The target is YbaK, a bacterial Cys-tRNA(Pro)/Cys-tRNA(Cys) deacylase. Its site here combines glycine-rich loops, a strand edge and the side of a helix. Every structure and outcome comes from a prediction model, so effects on binding are presumably reasonable guesses, but none is measured.

The target sequence: MGAKALGVDEHEVIKTLVMEDERKAPLIILMHGDREVSTKNLARFLGVKTVHPCDPKIAEKYTGYKVGGTSPFGTKKTMPIYMEETIAALPRILINAGSRGLLAEMPPSELIRVLHPISVKVGVSP

The starting 80-residue minibinder: MSDSLAQIAAARAALEEPPDGEPTPEERKYLGALVANIKDLRIYREDDDDDEDGEPVTETVSGTDEDGNENEAEFEYRRR

Modelled complex:
């Protein structure tokens, strides 16, 4: 629906994923729409045993957004935000802005300025 | 949380998903908080309607951050 309906490269569409480690500590990872997150590499980077996606109800509780509309901006709980490093090189990005079908288009420099994410290299092809 | 993210979070608390493409007052307030705090922004609302018979609309959304700085962005959606 999203990127194809707008004629946008899925690489420029950014997923907001809520993850947690083995201790139930939540985090956000921002990833290209056409890539998956290596949870093994992310866990290694973080120095934790495991990382997995949050249960949807738990993610909604942490972010204050409903699933399908998860935005990294203004979440209910402050969580560390990690961003795939190649996102910074894009000419523009599209990211969900807080409800299903609501998309925000911005330069990646604005995403970085507002969110101060930690750069990672954990994206893999499906 | 920074003041900019706090403004967005406060507006998010009242946000509801509308049944159609026309923005609600709560959504307009939320969009204003985004616009106030993210520069060079453009906003889209996608319809789930497969036949796309709604009228395309582009309107300007304005926002003022907690320091009094104003900003504007275009919001594109379909009105039925």
């Amino acid at each position: 629906m999203g990127a194809k309906a707008l004629g946008v490269d899925e690489h420029e569409v950014i997923k907001t994923l809520v993850m947690e480690d083995e201790r139930k500590a939540p985090l956000i990872i921002l990833m290209h729409g056409d890539r998956e997150v290596s949870t093994k590499n992310l866990a290694r980077f973080l120095g934790v045993k495991t990382v997995h996606p949050c249960d949807p109800k738990i993610a909604e509780k942490y972010t204050g957004y409903k699933v399908g509309g998860t935005s990294p901006f203004g979440t209910k709980k402050t969580m560390p935000i990690y961003m795939e490093e190649t996102i910074a090189a894009l000419p523009r990005i599209l990211i969900n802005a807080g409800s299903r079908g609501l998309l925000a288009e911005m330069p990646p420099s604005e995403l970085i300025r507002v969110l101060h994410p930690i750069s990672v290299k954990v994206g893999v092809s499906p | 949380m920074s003041d900019s993210l706090a403004q967005i979070a406060a507006a998010r608390a009242a946000l509801e998903e509308p049944p159609d493409g026309e923005p609600t007052p709560e959504e307009r307030k939320y969009l204003g908080a985004l616009v106030a705090n993210i520069k060079d922004l453009r906003i889209y609302r996608e319809d789930d309607d497969d036949d796309e018979d709604g009228e395309p609309v582009t309107e300007t959304v304005s926002g003022t951050d907690e320091d009094g700085n104003e900003n504007e962005a275009e919001f594109e959606y379909r009105r039925r």

The binder's first helix lies against target F73 and G74, its second reaches target Y65 and A97, and its first strand pairs with target L103 and E105. Each design makes changes to the binder and is compared with the working design, the best so far.

What happens with N37D in the second helix, D40E in the following loop and I43Q in the first strand? Predicted binding is greatly reduced. These residues originally meet target R113, P107 and L102, respectively. Polar glutamine may suit that leucine poorly, but the model cannot place this binder reliably, so the cause stays open.

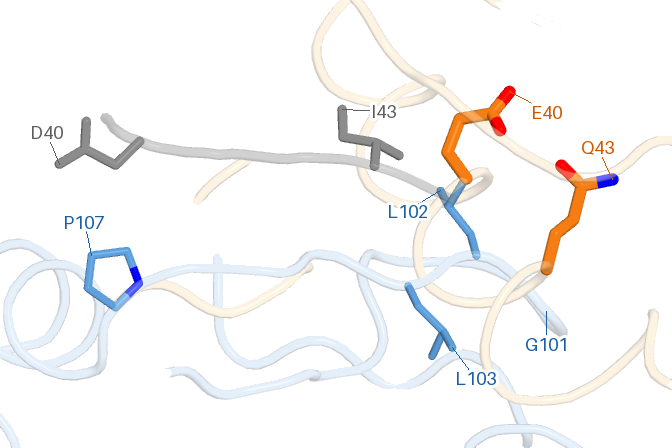
D40E and I43Q overlaid on the earlier pose near target L102 and P107, with old side chains gray, new ones orange and target residues blue. Throughout, dashed lines are the polar contacts of just the one model drawn; some don't hold up in repeat predictions, and the text doesn't count them.

How about E16P, E17Y and P18E, in the loop after the first helix? Predicted binding is improved, and this becomes the working design. The old residues scarcely reach the target. Now binder Y17 lies against target K66, V67, G68 and R100, hydrogen-bonding to the backbones of V67 and R100. Binder E18 rests on target R100, binder D48 forms a salt bridge with it, and binder P16 grazes target S99. The broad tyrosine ring plausibly anchors the loop, though all three changes arrive together.

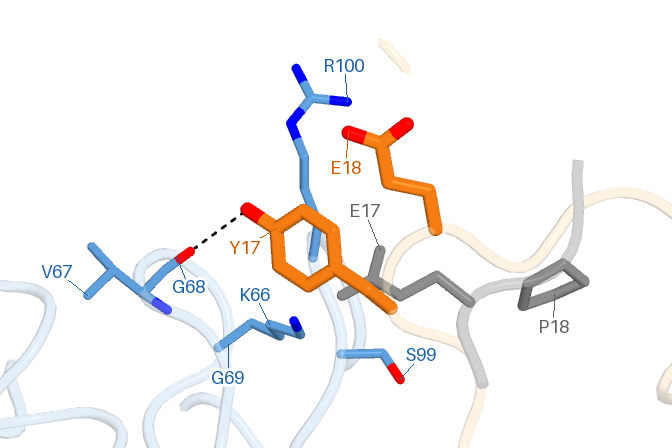
E17Y and P18E beside target K66, V67, G68 and R100.

What follows from P16Y and E18Q in that loop, with Y44Q in the first strand? Predicted binding is sharply reduced. The binder shifts, and none of the new residues keeps a steady contact. Binder Y44 had touched target L94 and hydrogen-bonded to L103 and E105, so losing its ring may loosen the strand. Binder Y17 also loses its hydrogen bonds.

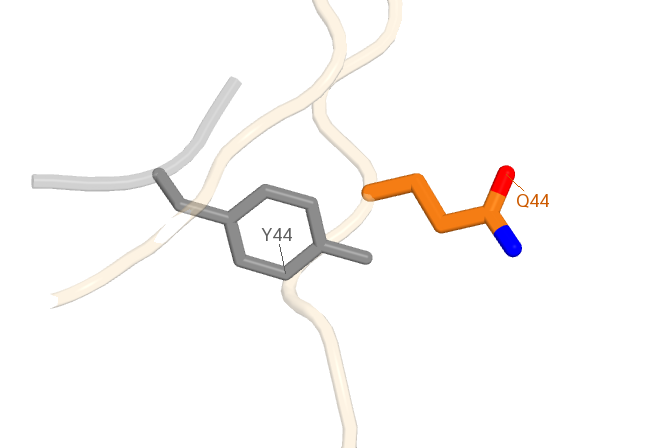
Y44Q, with the old binder overlaid on the new pose and no target residue near enough to draw.

Where do R12K in the first helix and the loop changes Y17A and E18P lead? To reduced predicted binding. Lysine still bonds to target G74, but trades its bond to G64 for T63 and lets go of K76. Proline still touches target R100. Alanine keeps none of the tyrosine's contacts, probably the larger cost.

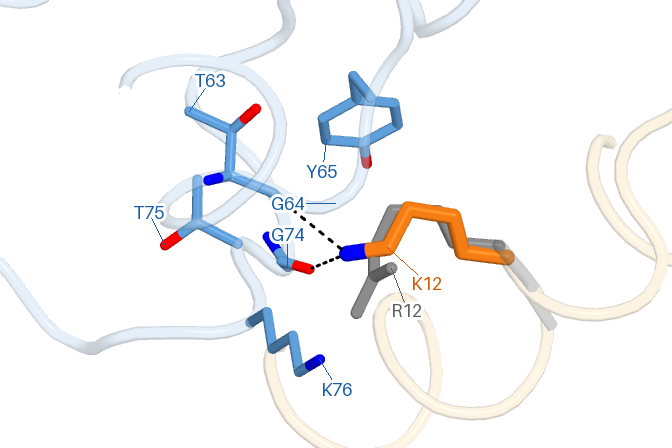
R12K among target T63, G64, G74 and K76.

What of L15Q, Y17D and L41Y, all in loops? Predicted binding is much reduced, and no reliable placement emerges. Binder L15 had rested on target G98, and binder L41 on target A104 and M106. Replacing both leucines along with the tyrosine disturbs several nonpolar contacts at once, a possible explanation.

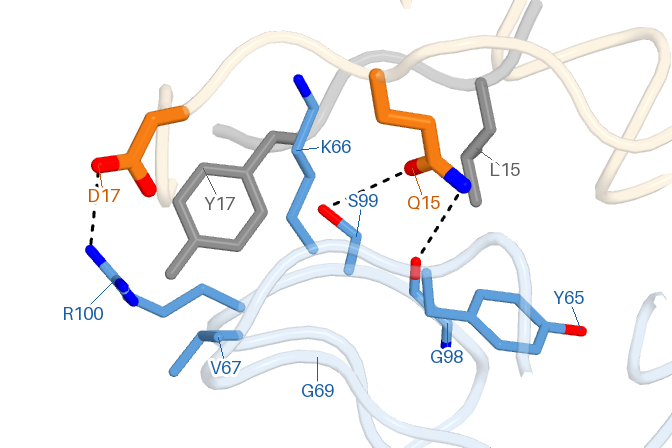
Y17D and L15Q near target K66, V67, G98 and R100.

And L41Y with Y17E and the strand change I43M? Again, predicted binding is greatly reduced. Binder E17 forms a salt bridge with target K66 but loses the tyrosine's other contacts, and binder E18 and D48 release target R100. Binder Y41 keeps the leucine's partners, while binder M43 leaves target L102. One charge pair seems a poor substitute for all that is lost.

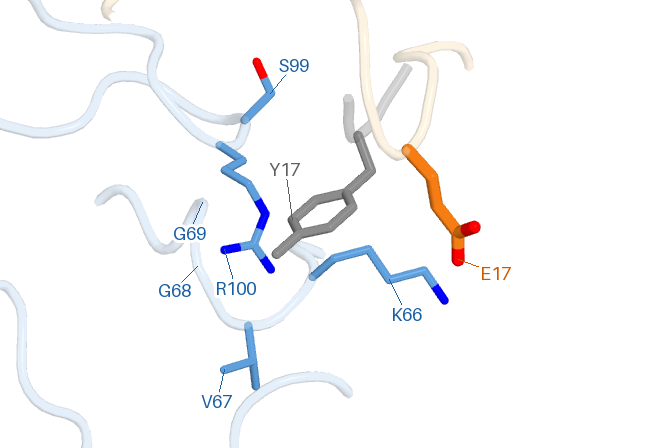
Y17E beside target K66, V67 and R100.

What do P16N, P19Q and E46T do, the last in the loop after the first strand? They leave predicted binding essentially unchanged, and the working design stays. Binder N16 still grazes target S99, while binder Q19 drops the proline's contact with it. Threonine loses glutamate's packing against target G2 and L103 but keeps the backbone bond to G101 and adds another, which may compensate.

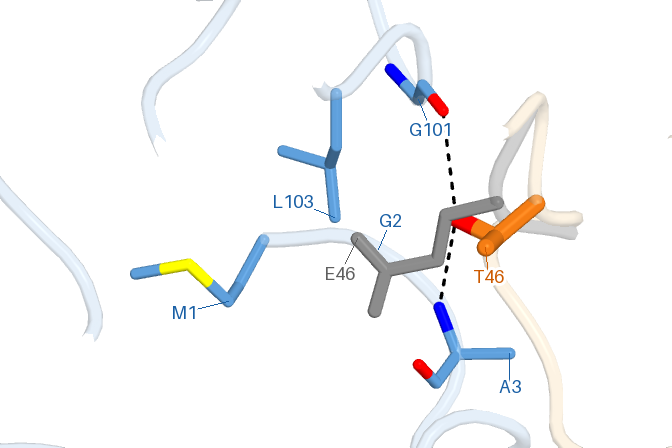
E46T near target G2, G101 and L103.

How does the binder take the loop changes P19E and K39L, with Y44F? Predicted binding is steeply reduced, with no trustworthy pose. Binder P19 had touched target S99, and binder K39 had lain along target E110. Leucine removes a positive charge beside that glutamate, and phenylalanine lacks a hydroxyl to offer target E105. Either could matter.

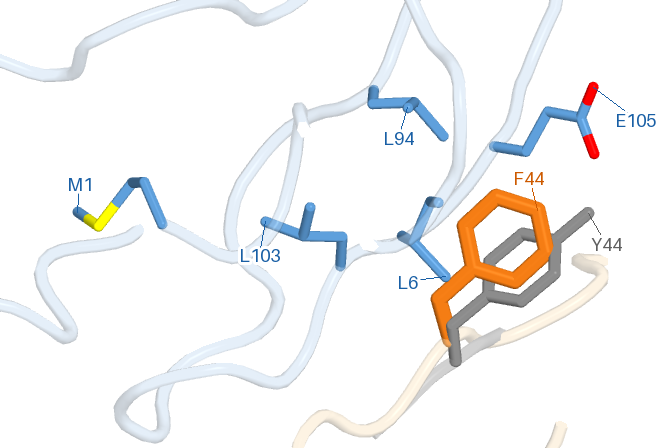
Y44F near target L94, L103 and E105.

Now consider E18L, E27D in the second helix and D47E in a loop: what results? Predicted binding is greatly reduced. Position 18 moves from target R100 to G98, position 27 loses a faint touch on target L102, and position 47 remains uninvolved. Some first-helix contacts also go, but these small differences do not explain so large a drop.

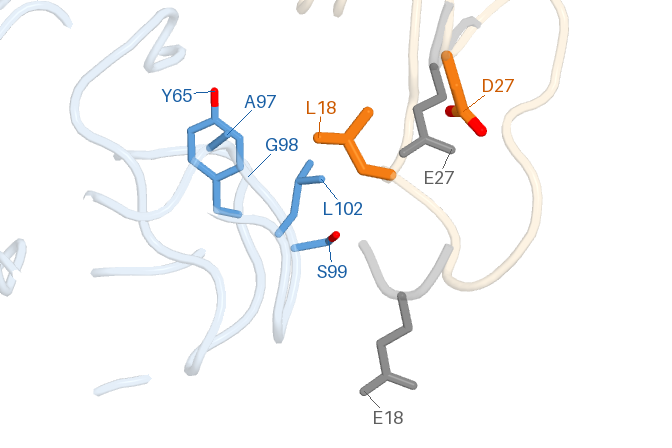
E18L and E27D near target G98, S99 and L102, with the old binder overlaid on the new pose.

What about L41M, E46Q and, in the first strand, R42F? Predicted binding is about unchanged, so nothing is carried forward. Flexible, nonpolar methionine covers target A104 and M106 as leucine does. Positions 42 and 46 keep their backbone bonds to target E105 and G101, respectively, which presumably explains why new side chains are tolerated.

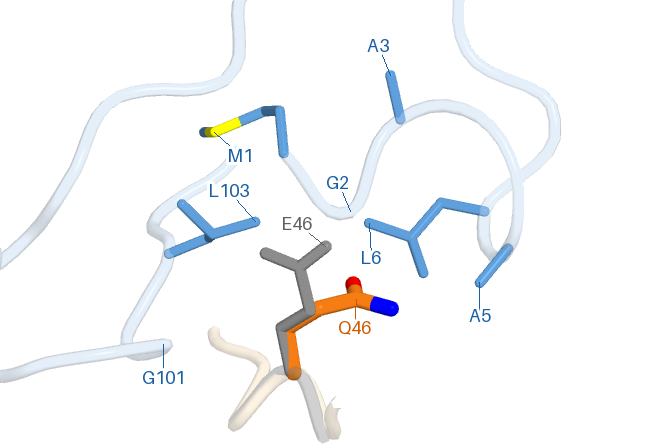
E46Q near target G2, G101 and L103.

What comes of Y30E and N37R in the second helix, plus the loop change D49Y? Predicted binding is heavily reduced. Binder Y30 had both packed against and hydrogen-bonded to target Y65 and A97, which glutamate only skims. Binder R37 keeps the backbone bond to target R113, and binder Y49 brushes target M1 and K4. The pose shifts and binder L5 loses its partners, suggesting that the ring helps seat both helices.

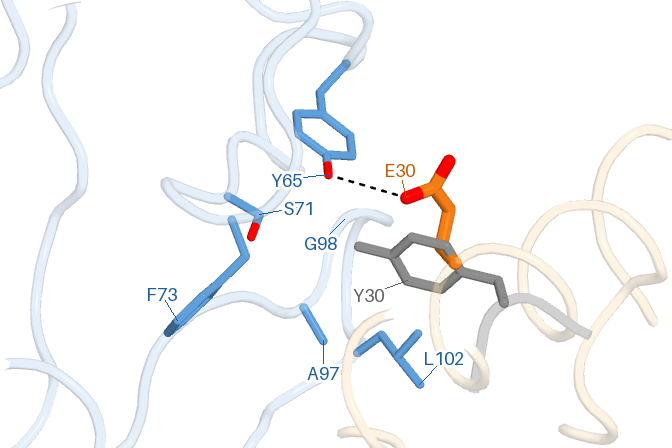
Y30E near target Y65 and A97.

How do the loop changes P16S, K39F and L41H fare? Predicted binding is greatly reduced, and the model settles on no dependable pose. The proline hardly touched the target. More likely causes are the lost lysine beside target E110 and a polar histidine facing nonpolar target A104 and M106.

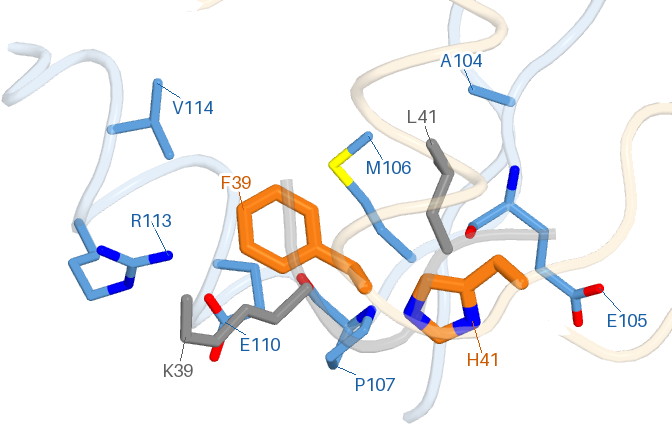
K39F and L41H near target A104, M106 and E110.

What is the effect of R12Q, E18M and Y44R? Predicted binding is reduced. Like lysine earlier, binder Q12 bonds to target T63 in place of G64, while binder M18 stays on target R100. Binder R44 gains a salt bridge with target E105 but leaves L94. Binder Y17 loses its hydrogen bonds too, so the cost may be spread across the interface.

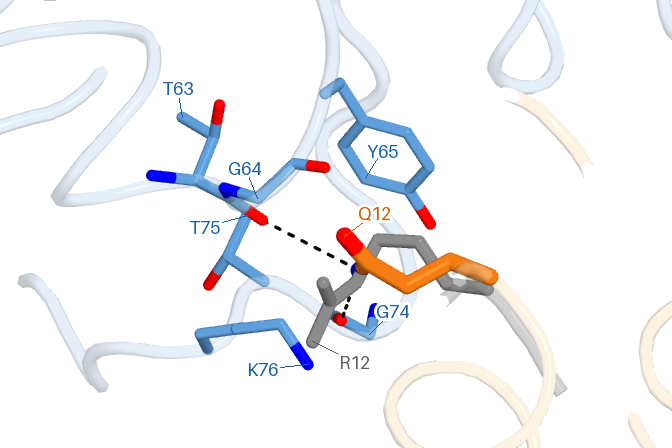
R12Q among target T63, G64, G74 and K76.

And the loop changes P19A and T24S, together with N37A? Predicted binding is improved, making this the working design. Position 19 gives up target S99, position 24 has no steady contact either way, and position 37 keeps its backbone bond to target R113. Alanine may favor the second helix, but the contacts do not explain the gain.

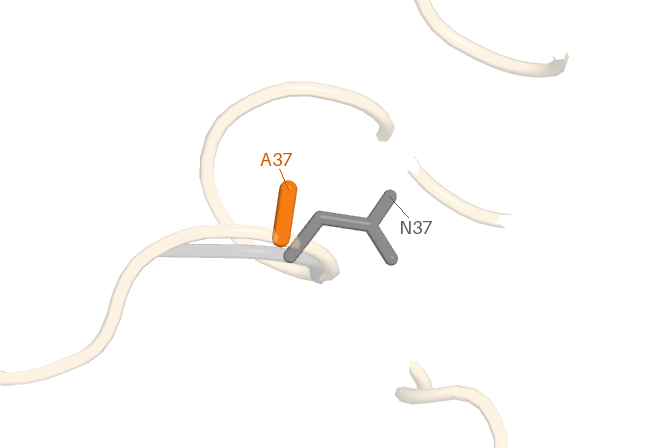
N37A, with no target residue close enough to draw.

What happens with L5E in the first helix, Y30K and L41I? Predicted binding is sharply reduced, and the pose moves. Binder L5 had nestled against target F73, V114 and L115, whereas glutamate ends up near the like charge of target E36. Binder K30 retains only target Y65, and binder I41 loses target M106. Charges appear ill suited to these largely nonpolar patches.

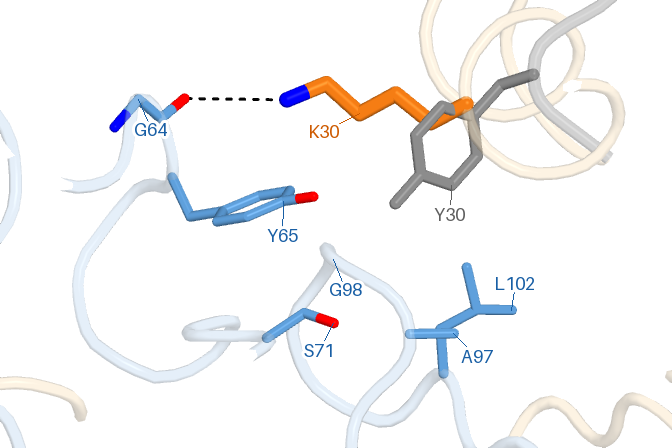
Y30K near target Y65, A97 and L102.

Where do we stand after A9K and L31W, one in each helix, with E46A? Predicted binding is much reduced. Lysine keeps target G74 and adds a bond to the K76 backbone, but tryptophan only grazes target L102, which leucine had pressed against. Binder A46 keeps just its backbone bond. The bulkier helix residues may unsettle the fit.

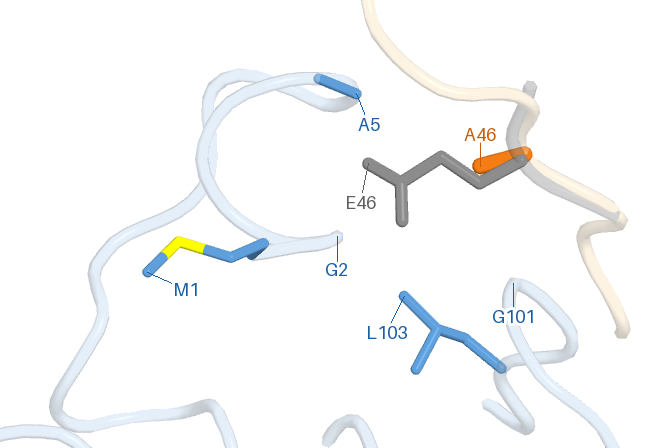
E46A near target G2, G101 and L103.

What do L5M, L15F and Y30R bring? Greatly reduced predicted binding. Methionine keeps target F73 and V114 but misses L115, and phenylalanine loses leucine's hold on target G98 and S99. Arginine abandons target Y65 and A97, adding to the evidence that long charged side chains replace this tyrosine poorly.

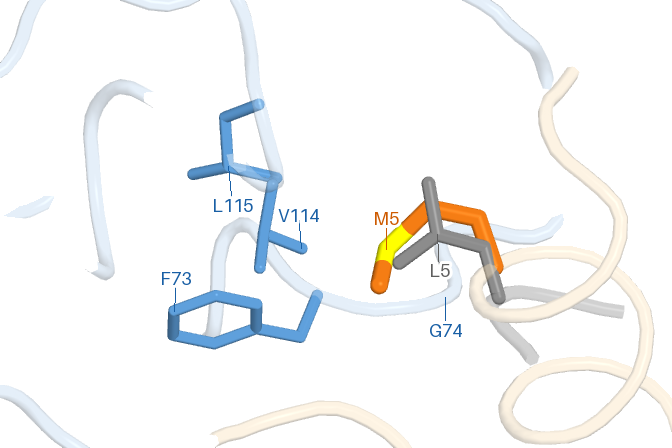
L5M beside target F73, V114 and L115.

How about Y44F and R45F in the first strand, with E46N just beyond? Predicted binding is greatly reduced. Binder F45 lies more closely on target L102 than arginine did, and binder N46 keeps the backbone bond to target G101. Binder F44 retains target L94 and L103 but loses the hydrogen bond to E105, while binder Y17 loses its bond to target V67. Extra nonpolar contact apparently fails to offset such losses.

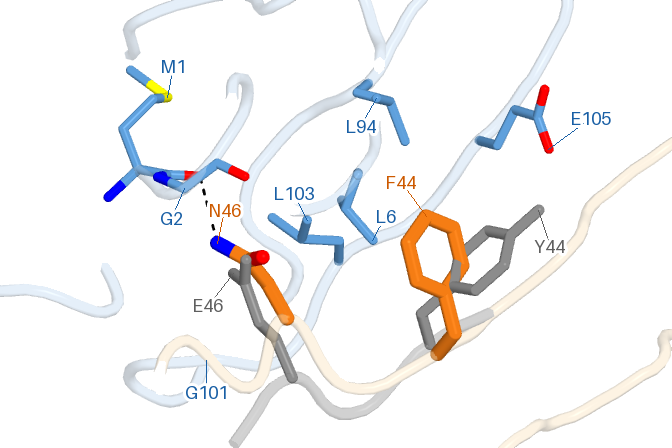
E46N and Y44F near target L94, G101, L103 and E105.

The best design overall carries E16P, E17Y, P18E, P19A, T24S and N37A. Its interface is modelled with confidence, and its predicted binding is improved over the start.

Its sequence: MSDSLAQIAAARAALPYEADGEPSPEERKYLGALVAAIKDLRIYREDDDDDEDGEPVTETVSGTDEDGNENEAEFEYRRR

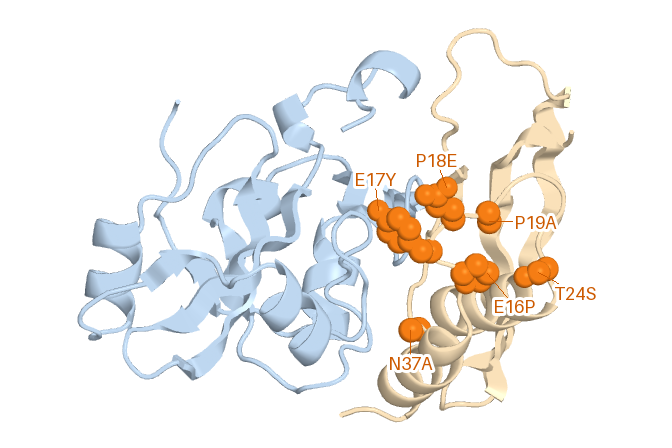
The final complex, with the target pale blue, the binder pale orange and side chains that differ from the start as orange spheres.

What, then, does this target want? With the caution that changes were always tried in groups, the predictions favor three binder tyrosines, each combining packing with hydrogen bonds: Y17 between target K66 and R100, Y30 against target Y65 and A97, and Y44 by target L94 and E105. They favor leucine at binder positions 5, 15 and 31, and leucine or methionine at 41 over target A104 and M106. They also favor keeping binder R12 beside the backbone of target G64 and G74, and binder K39 beside target E110.

Binder positions 37, 42 and 46 bond through their backbones and allow some variety: alanine at 37, phenylalanine at 42, and threonine or glutamine at 46. The predictions argue against putting charges on the nonpolar patches, swapping the leucines for bulky rings, or trading a well-seated tyrosine for a salt bridge.